A tryptophan on a helix of the target, a bacterial DUF2200 domain-containing protein, lay at the heart of the site, with residues from all three CDRs of a nanobody gathered around it. Every structure and binding outcome described here was computed, and none was measured.

Target sequence: MQFGKVYPLLVSKAEKKGRTKEEADQIISWLTGYTAEAIEDAVQKQVTYGDFFRNAPRLNPNRKQIKGSVCGVRVEEIAEPLMQEIRYLDKLIDELPKERR

Starting nanobody sequence: QVQLQESGGGLVQPGGSLRLSCAASGFISSIGMMSWVRQAPGEGREWVSSIQVGNDYTYYDDSVKGRFTIARDNVKNTLYLLMDSLKSDDTAVYYCTTLLFGRTGSRVWLVWGQGTQVTVSS

Folding the sequences together gives this model.
Amino acid sequence: MQFGKVYPLLVSKAEKKGRTKEEADQIISWLTGYTAEAIEDAVQKQVTYGDFFRNAPRLNPNRKQIKGSVCGVRVEEIAEPLMQEIRYLDKLIDELPKERR
Amino acid sequence: QVQLQESGGGLVQPGGSLRLSCAASGFISSIGMMSWVRQAPGEGREWVSSIQVGNDYTYYDDSVKGRFTIARDNVKNTLYLLMDSLKSDDTAVYYCTTLLFGRTGSRVWLVWGQGTQVTVSS
């Protein structure tokens, strides 16, 4: 699966909470070390989700402290490494609070 | 809770320099990343630069790369943005923001400062 197919869904989820594309990019950047421009480039070049994580400039070791469920699955219990990286990102975007008025 | 207070904005001529500061206070051990974001009148928010707390990895938007420097003072818990070679396009309100994590990593949120105005006169 291409990262560029999923990235718009992550941004849309953030925006439905009153957040911005820029805020979603900050979360992705924290997780992976990509700049906002490098994220855009990965989308444009149709990089696979696997290659996106394998080529990350600096996967944040603190991502391993992320715990809890997304889509009924506890992220800390996922055995397959690539799926776990994907679910860390899903969990972080899910945990963004709705913008307060 | 974390509070952010920006300072150091002002009016400057093209080619000039400014240093922005962002003092972080409160429960700062939950901060994972600190960033500068700017907003020009009538525009959306534009990410400028970030630094990861702990490993000090830094990121810059291409439009400011080579001109702006982000730095953090761990002792003072203060974020800086050193802005050199300023252009009219850099005119904006500059916000400090932090990415925070809950105690168990089960919550993520962003805290924003009030902003500081930078005006580069043409």

Numbering runs sequentially along each chain, without an antibody scheme. The tryptophan, target Trp30, met binder Met33, Gln52, Leu99 and Phe101. The binder's framework also took part, with Ser35 and Trp112 hydrogen-bonded to target Gln26 and Glu23, respectively. Each variant was made from, and compared with, the current lead, which at first was this starting design.

The replacement L110Q altered a CDR3 leucine that rested against target Glu23. It reduced predicted affinity. No reliable pose emerged to explain the loss, though a polar amide may have been a poor substitute for leucine's hydrocarbon surface.

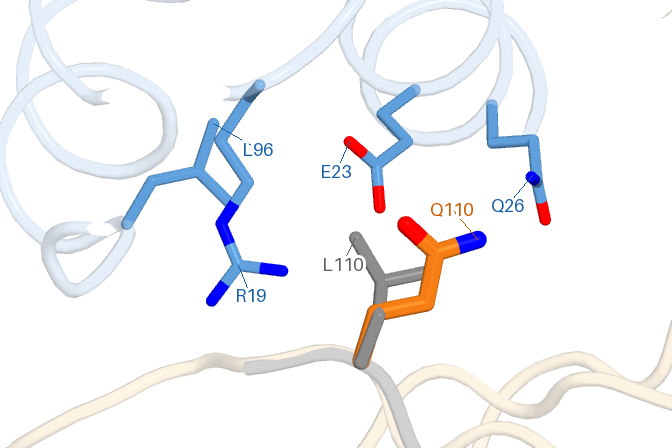
L110Q laid onto the earlier design's pose, with the old side chain gray, the new one orange and target Arg19, Glu23, Gln26 and Leu96 blue. Here and below, any dashes link polar atoms that lie close in one sampled model; a bond that most other predictions lack is treated as absent in the text.

R107E reversed the charge of a CDR3 arginine that only grazed target Glu95 and Pro97. Modelled binding suffered. The variant could not be placed with confidence, so repulsion between the new carboxylate and target Glu95 remained only a plausible cause.

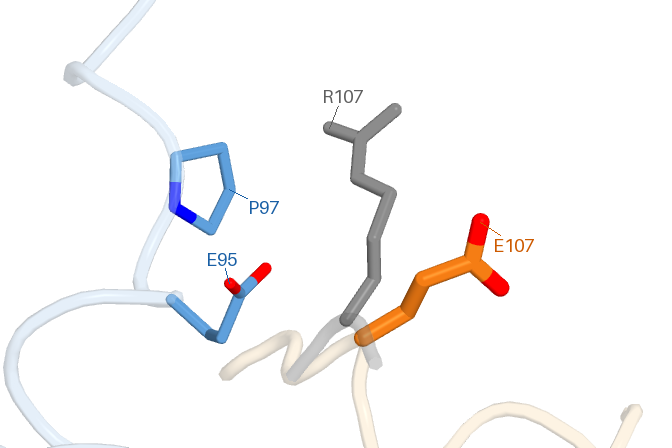
R107E with target Glu95 and Pro97.

W109A removed a CDR3 indole that lay against target Pro97. In the predictions, this variant matched the current lead. Alanine scarcely reached the proline, which suggested that the large ring had contributed little. The tryptophan was retained.

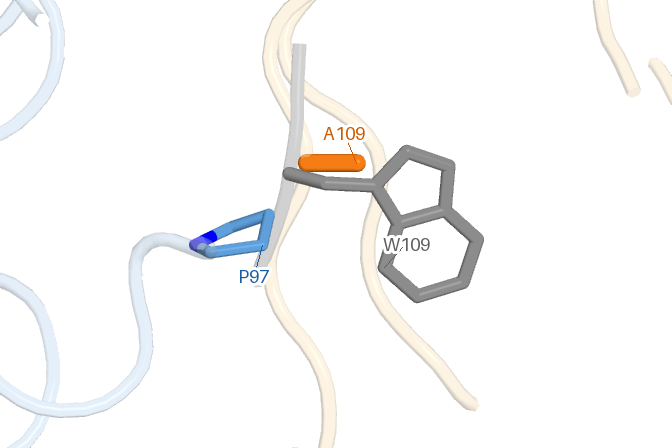
W109A with target Pro97.

L110F put an aromatic ring in place of the CDR3 leucine beside target Glu23. The computed outcome was a gain, and the variant became the current lead. Phenylalanine kept that contact and also reached target Gln26, Ile27 and Leu96. Its broader nonpolar face probably covered surface that leucine had left open.

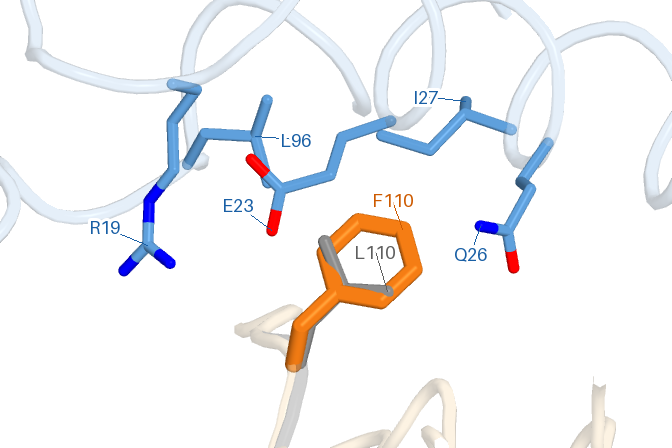
L110F with target Arg19, Glu23, Gln26, Ile27 and Leu96.

V108D replaced a CDR3 valine seated against target Leu92 and Glu95. It was predicted to destabilize the complex greatly. No dependable pose was obtained, but a carboxylate between a leucine and a glutamate would probably lose hydration while facing a like charge.

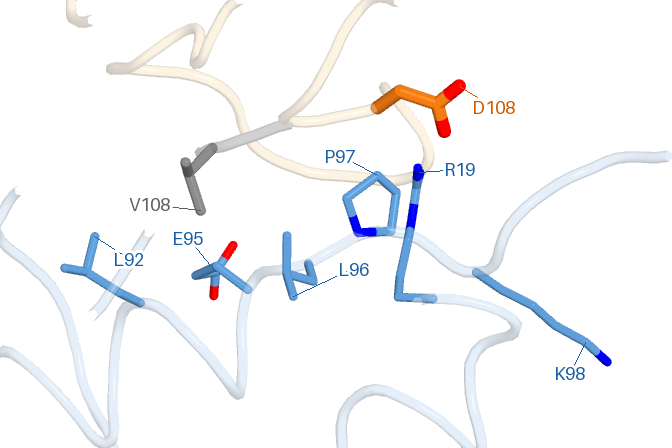
V108D laid onto the earlier design's pose, with target residues including Leu92, Glu95 and Leu96.

G105F added a side chain where a CDR3 glycine had made glancing contact with target Gln65, Ile66 and Lys67. With this replacement the modelled complex strengthened greatly, and the variant became the current lead, carrying L110F with it. The ring settled among target Trp30, Asn62, Gln65, Ile66 and Leu92, while neighbouring binder Thr104 gained a backbone-to-backbone hydrogen bond with target Lys67. The phenylalanine appeared to fill a vacant, partly hydrophobic hollow and may also have steadied the loop.

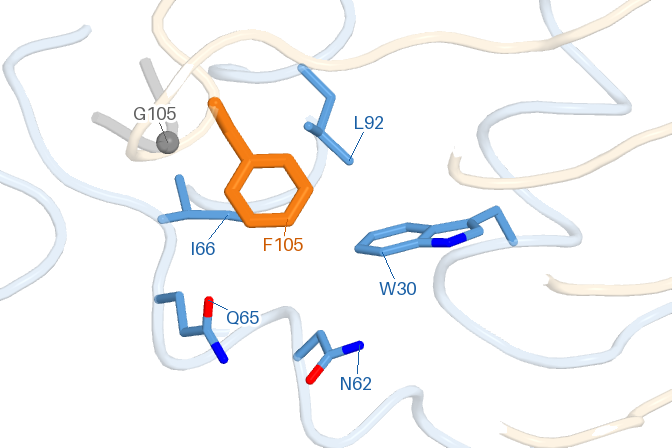
G105F with target Trp30, Asn62, Gln65, Ile66 and Leu92.

L99A shortened a CDR3 leucine that leaned on target Ile27 and Trp30. The replacement sharply reduced predicted affinity. Alanine made no lasting contact with the target, and binder Gln52 also lost its packing against target Trp30. A methyl group was probably too short to cover this hydrophobic patch.

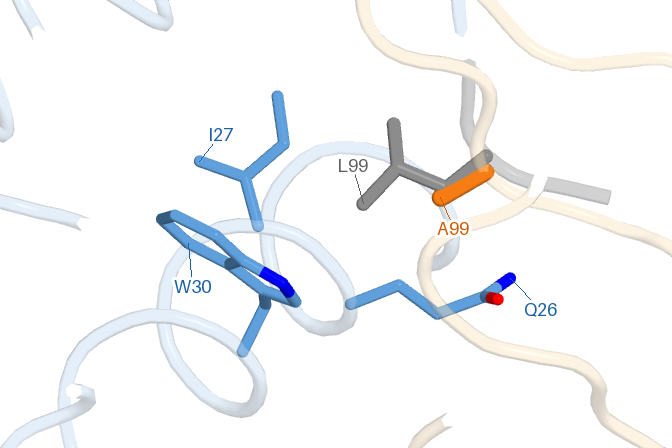
L99A with target Gln26, Ile27 and Trp30.

S106Y enlarged a CDR3 serine that just brushed target Glu95. Computed binding suffered badly. Tyrosine lay against target Lys67, but binder Thr104 lost both its hydrogen bond and its packing with that lysine, and binder Phe101 parted from target Leu92. The bulky ring seemed to win its contact by disturbing the surrounding loop.

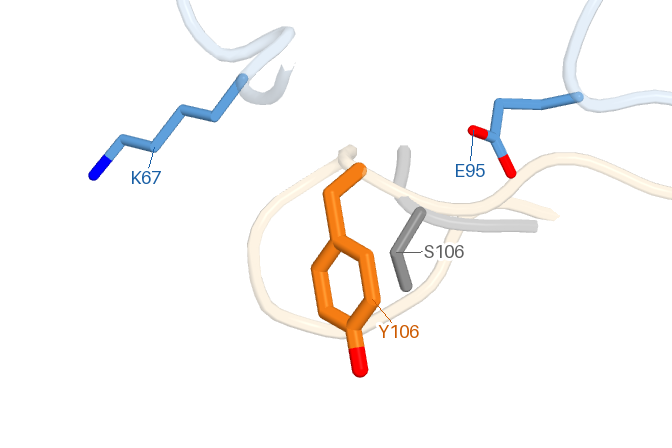
S106Y with target Lys67 and Glu95.

L99R introduced a charge in place of the binder leucine touching target Ile27 and Trp30. The variant fell far behind the current lead in predicted binding. It yielded no trustworthy pose, although the cost of burying a long, charged side chain against nonpolar residues offered a likely reason.

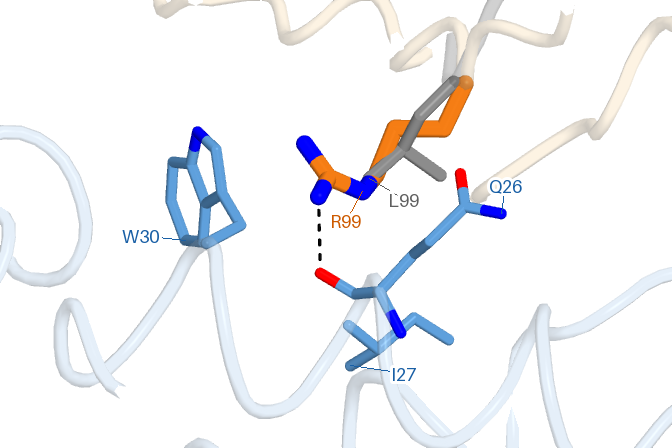
L99R with target Gln26, Ile27 and Trp30.

F105S exchanged the binder ring lodged among target Trp30, Asn62, Gln65, Ile66 and Leu92 for a small hydroxyl-bearing side chain. The predicted outcome was a large loss. Serine held none of those contacts steadily. Like glycine before it, it presumably left the hollow empty.

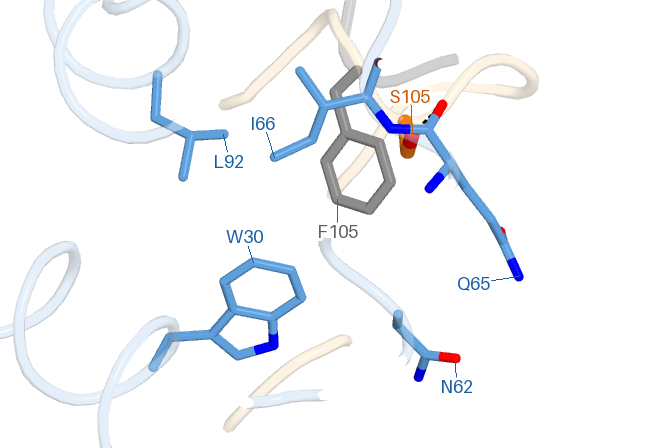
F105S with target Trp30, Asn62, Gln65, Ile66 and Leu92.

N55D, F105L and V108P came together in one variant. In CDR2, Asn55 had lightly touched target Arg58 and Asn60. In CDR3, Phe105 had occupied the hollow beside target Trp30, and Val108 had met target Ile27, Leu92 and Glu95. The combination destabilized the modelled complex. The aspartate formed a salt bridge with target Arg58 and the proline added target Leu96 to valine's contacts, but the leucine fell short of target Leu92, and the backbone hydrogen bond to target Lys67 disappeared. Poorer filling or an altered loop may have outweighed the new contacts, though no single replacement could be blamed.

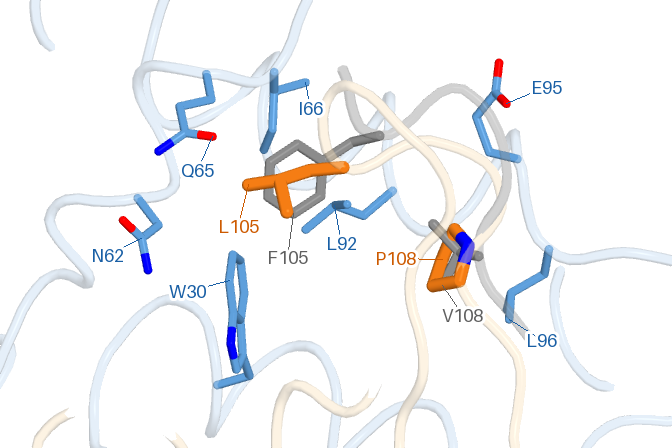
F105L and V108P with target residues including Trp30, Ile66, Leu92 and Leu96.

L99I moved the branch point of the binder side chain that lay on target Ile27 and Trp30. The complex was predicted to hold about as well as before, and the current lead kept its leucine. Isoleucine touched target Gln26 instead, while binder Val108 gained a backbone hydrogen bond with target Glu95. An aliphatic residue of equal size could apparently be accommodated by small adjustments.

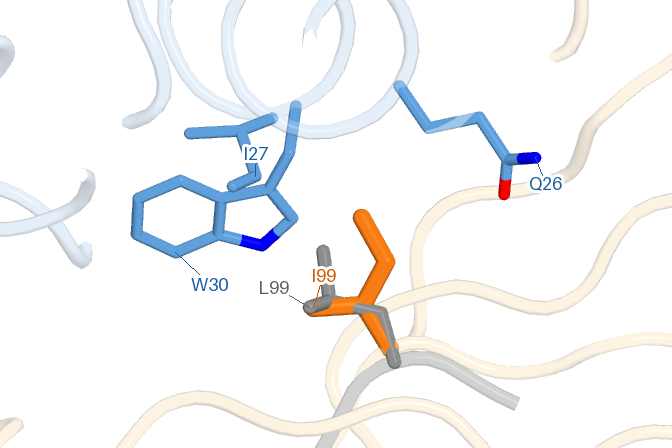
L99I with target Gln26, Ile27 and Trp30.

F110Y added a hydroxyl to the binder ring that contacted target Glu23, Gln26, Ile27 and Leu96. The replacement greatly reduced expected affinity. Tyrosine made a hydrogen bond to the backbone of target Glu23 but lost contact with Ile27. Binder Ser35 also lost its hydrogen bond to target Gln26, and binder Trp112 its packing against target Glu23. Satisfying the hydroxyl probably shifted the ring and its neighbours, at a cost that the new bond did not repay.

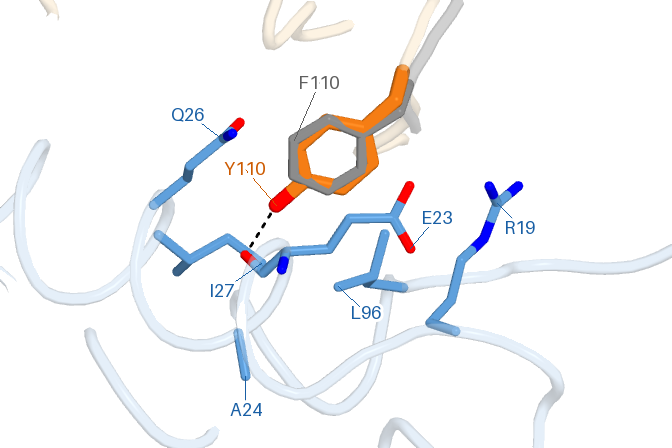
F110Y with target residues including Glu23, Gln26, Ile27 and Leu96.

G32F, T97D and F101Y were combined. Gly32 in CDR1 had skimmed target Trp30, Thr97 in CDR3 had been marginally in contact with target Gln26, and Phe101 in the same loop had pressed against target Trp30 and Leu92. Predicted binding suffered severely. Without a reliable pose, the effects of added bulk, a new charge and a new hydroxyl could not be separated.

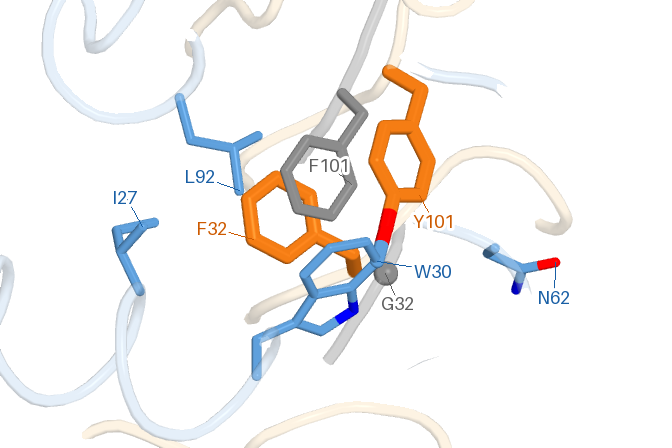
F101Y and G32F with target Ile27, Trp30, Asn62 and Leu92.

L99F put a ring in place of the binder leucine adjoining target Ile27 and Trp30. In the computed comparison, the variant underperformed the current lead by a wide margin. Phenylalanine touched the same residues, so its own contacts did not explain the result. Elsewhere, binder Trp47 left target Gln26 and binder Thr104 lost its hydrogen bond to target Lys67, hinting that the extra bulk changed how the nanobody sat.

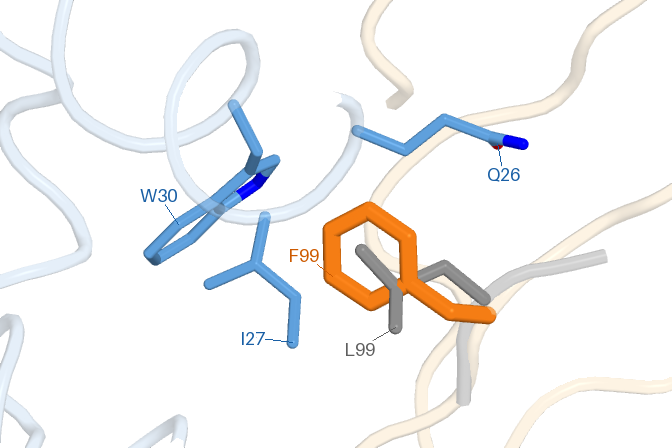
L99F with target Gln26, Ile27 and Trp30.

M33Q, L100Q and T104G were made at once. Met33 in CDR1 had rested on target Gln26 and Trp30. In CDR3, Leu100 had lacked any persistent target contact, and Thr104 had held target Lys67 through packing and a backbone hydrogen bond. The predicted outcome was a gain, and all three replacements passed into the current lead.

Binder Gln33 kept only the contact with target Trp30, binder Gln100 still had no regular partner, and binder Gly104 merely grazed target Gln65 and Lys67. Binder Val108, however, gained a backbone hydrogen bond with target Glu95. These contacts did not readily account for the improvement. Glycine may have let the loop relax, but no replacement was tested alone.

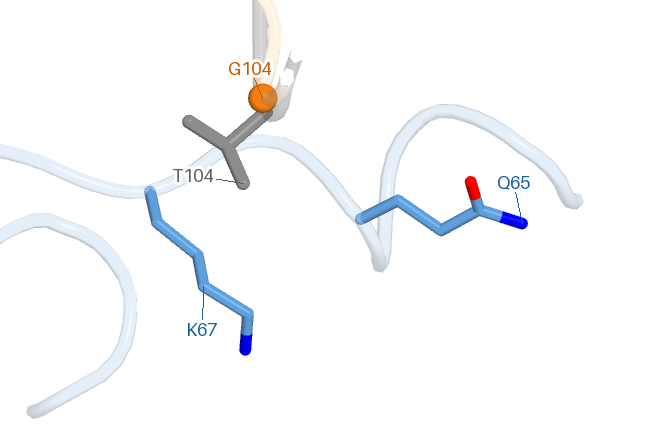
T104G with target Gln65 and Lys67.

F105N placed an amide where the binder's ring now met target Trp30, Gln65, Ile66 and Leu92. It strongly destabilized the computed complex and was not kept. Asparagine hydrogen-bonded to the backbone of target Asn62 and still touched Gln65 and Ile66, but no longer reached Trp30 or Leu92. A polar bond apparently could not make up for the lost hydrophobic contact.

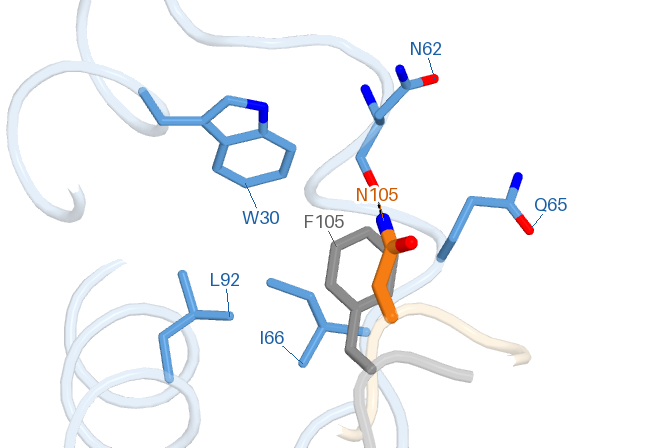
F105N with target Trp30, Asn62, Gln65, Ile66 and Leu92.

The best design overall carried M33Q, L100Q, T104G, G105F and L110F, and its predicted binding was far better than that of the start.

Final nanobody sequence: QVQLQESGGGLVQPGGSLRLSCAASGFISSIGQMSWVRQAPGEGREWVSSIQVGNDYTYYDDSVKGRFTIARDNVKNTLYLLMDSLKSDDTAVYYCTTLQFGRGFSRVWFVWGQGTQVTVSS

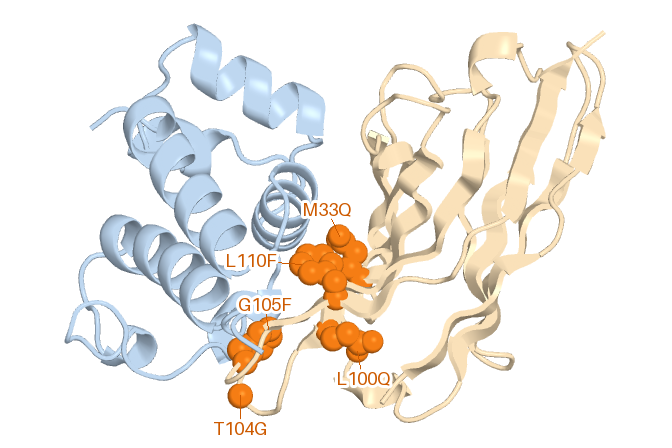
The whole final complex, with the target pale blue, the binder pale orange and the side chains that differ from the start as orange spheres.

Against this target, the predictions favored a CDR3 that laid well-fitted nonpolar side chains over target Ile27, Trp30, Ile66 and Leu92. Phenylalanine served best among the residues tried at binder positions 105 and 110, with the larger gain at 105. Position 99 called for a medium aliphatic residue, leucine or isoleucine, and position 108 preferred valine to aspartate. Binder Phe101 completed this cluster, and binder Ser35, Gln52 and Trp112 supplied hydrogen bonds around it, although none of these was varied alone. The indole at binder position 109 appeared dispensable.

The predictions disfavored charge at binder positions 99 and 108, an acid at 107, small or polar residues at 105, and polar groups at 110, even where a hydrogen bond resulted. Size mattered as well: alanine seemed too small at 99, and aromatic rings too bulky at 99 and 106. Added bulk was rewarded where it appeared to fill open, nonpolar space while leaving the neighbouring contacts in place.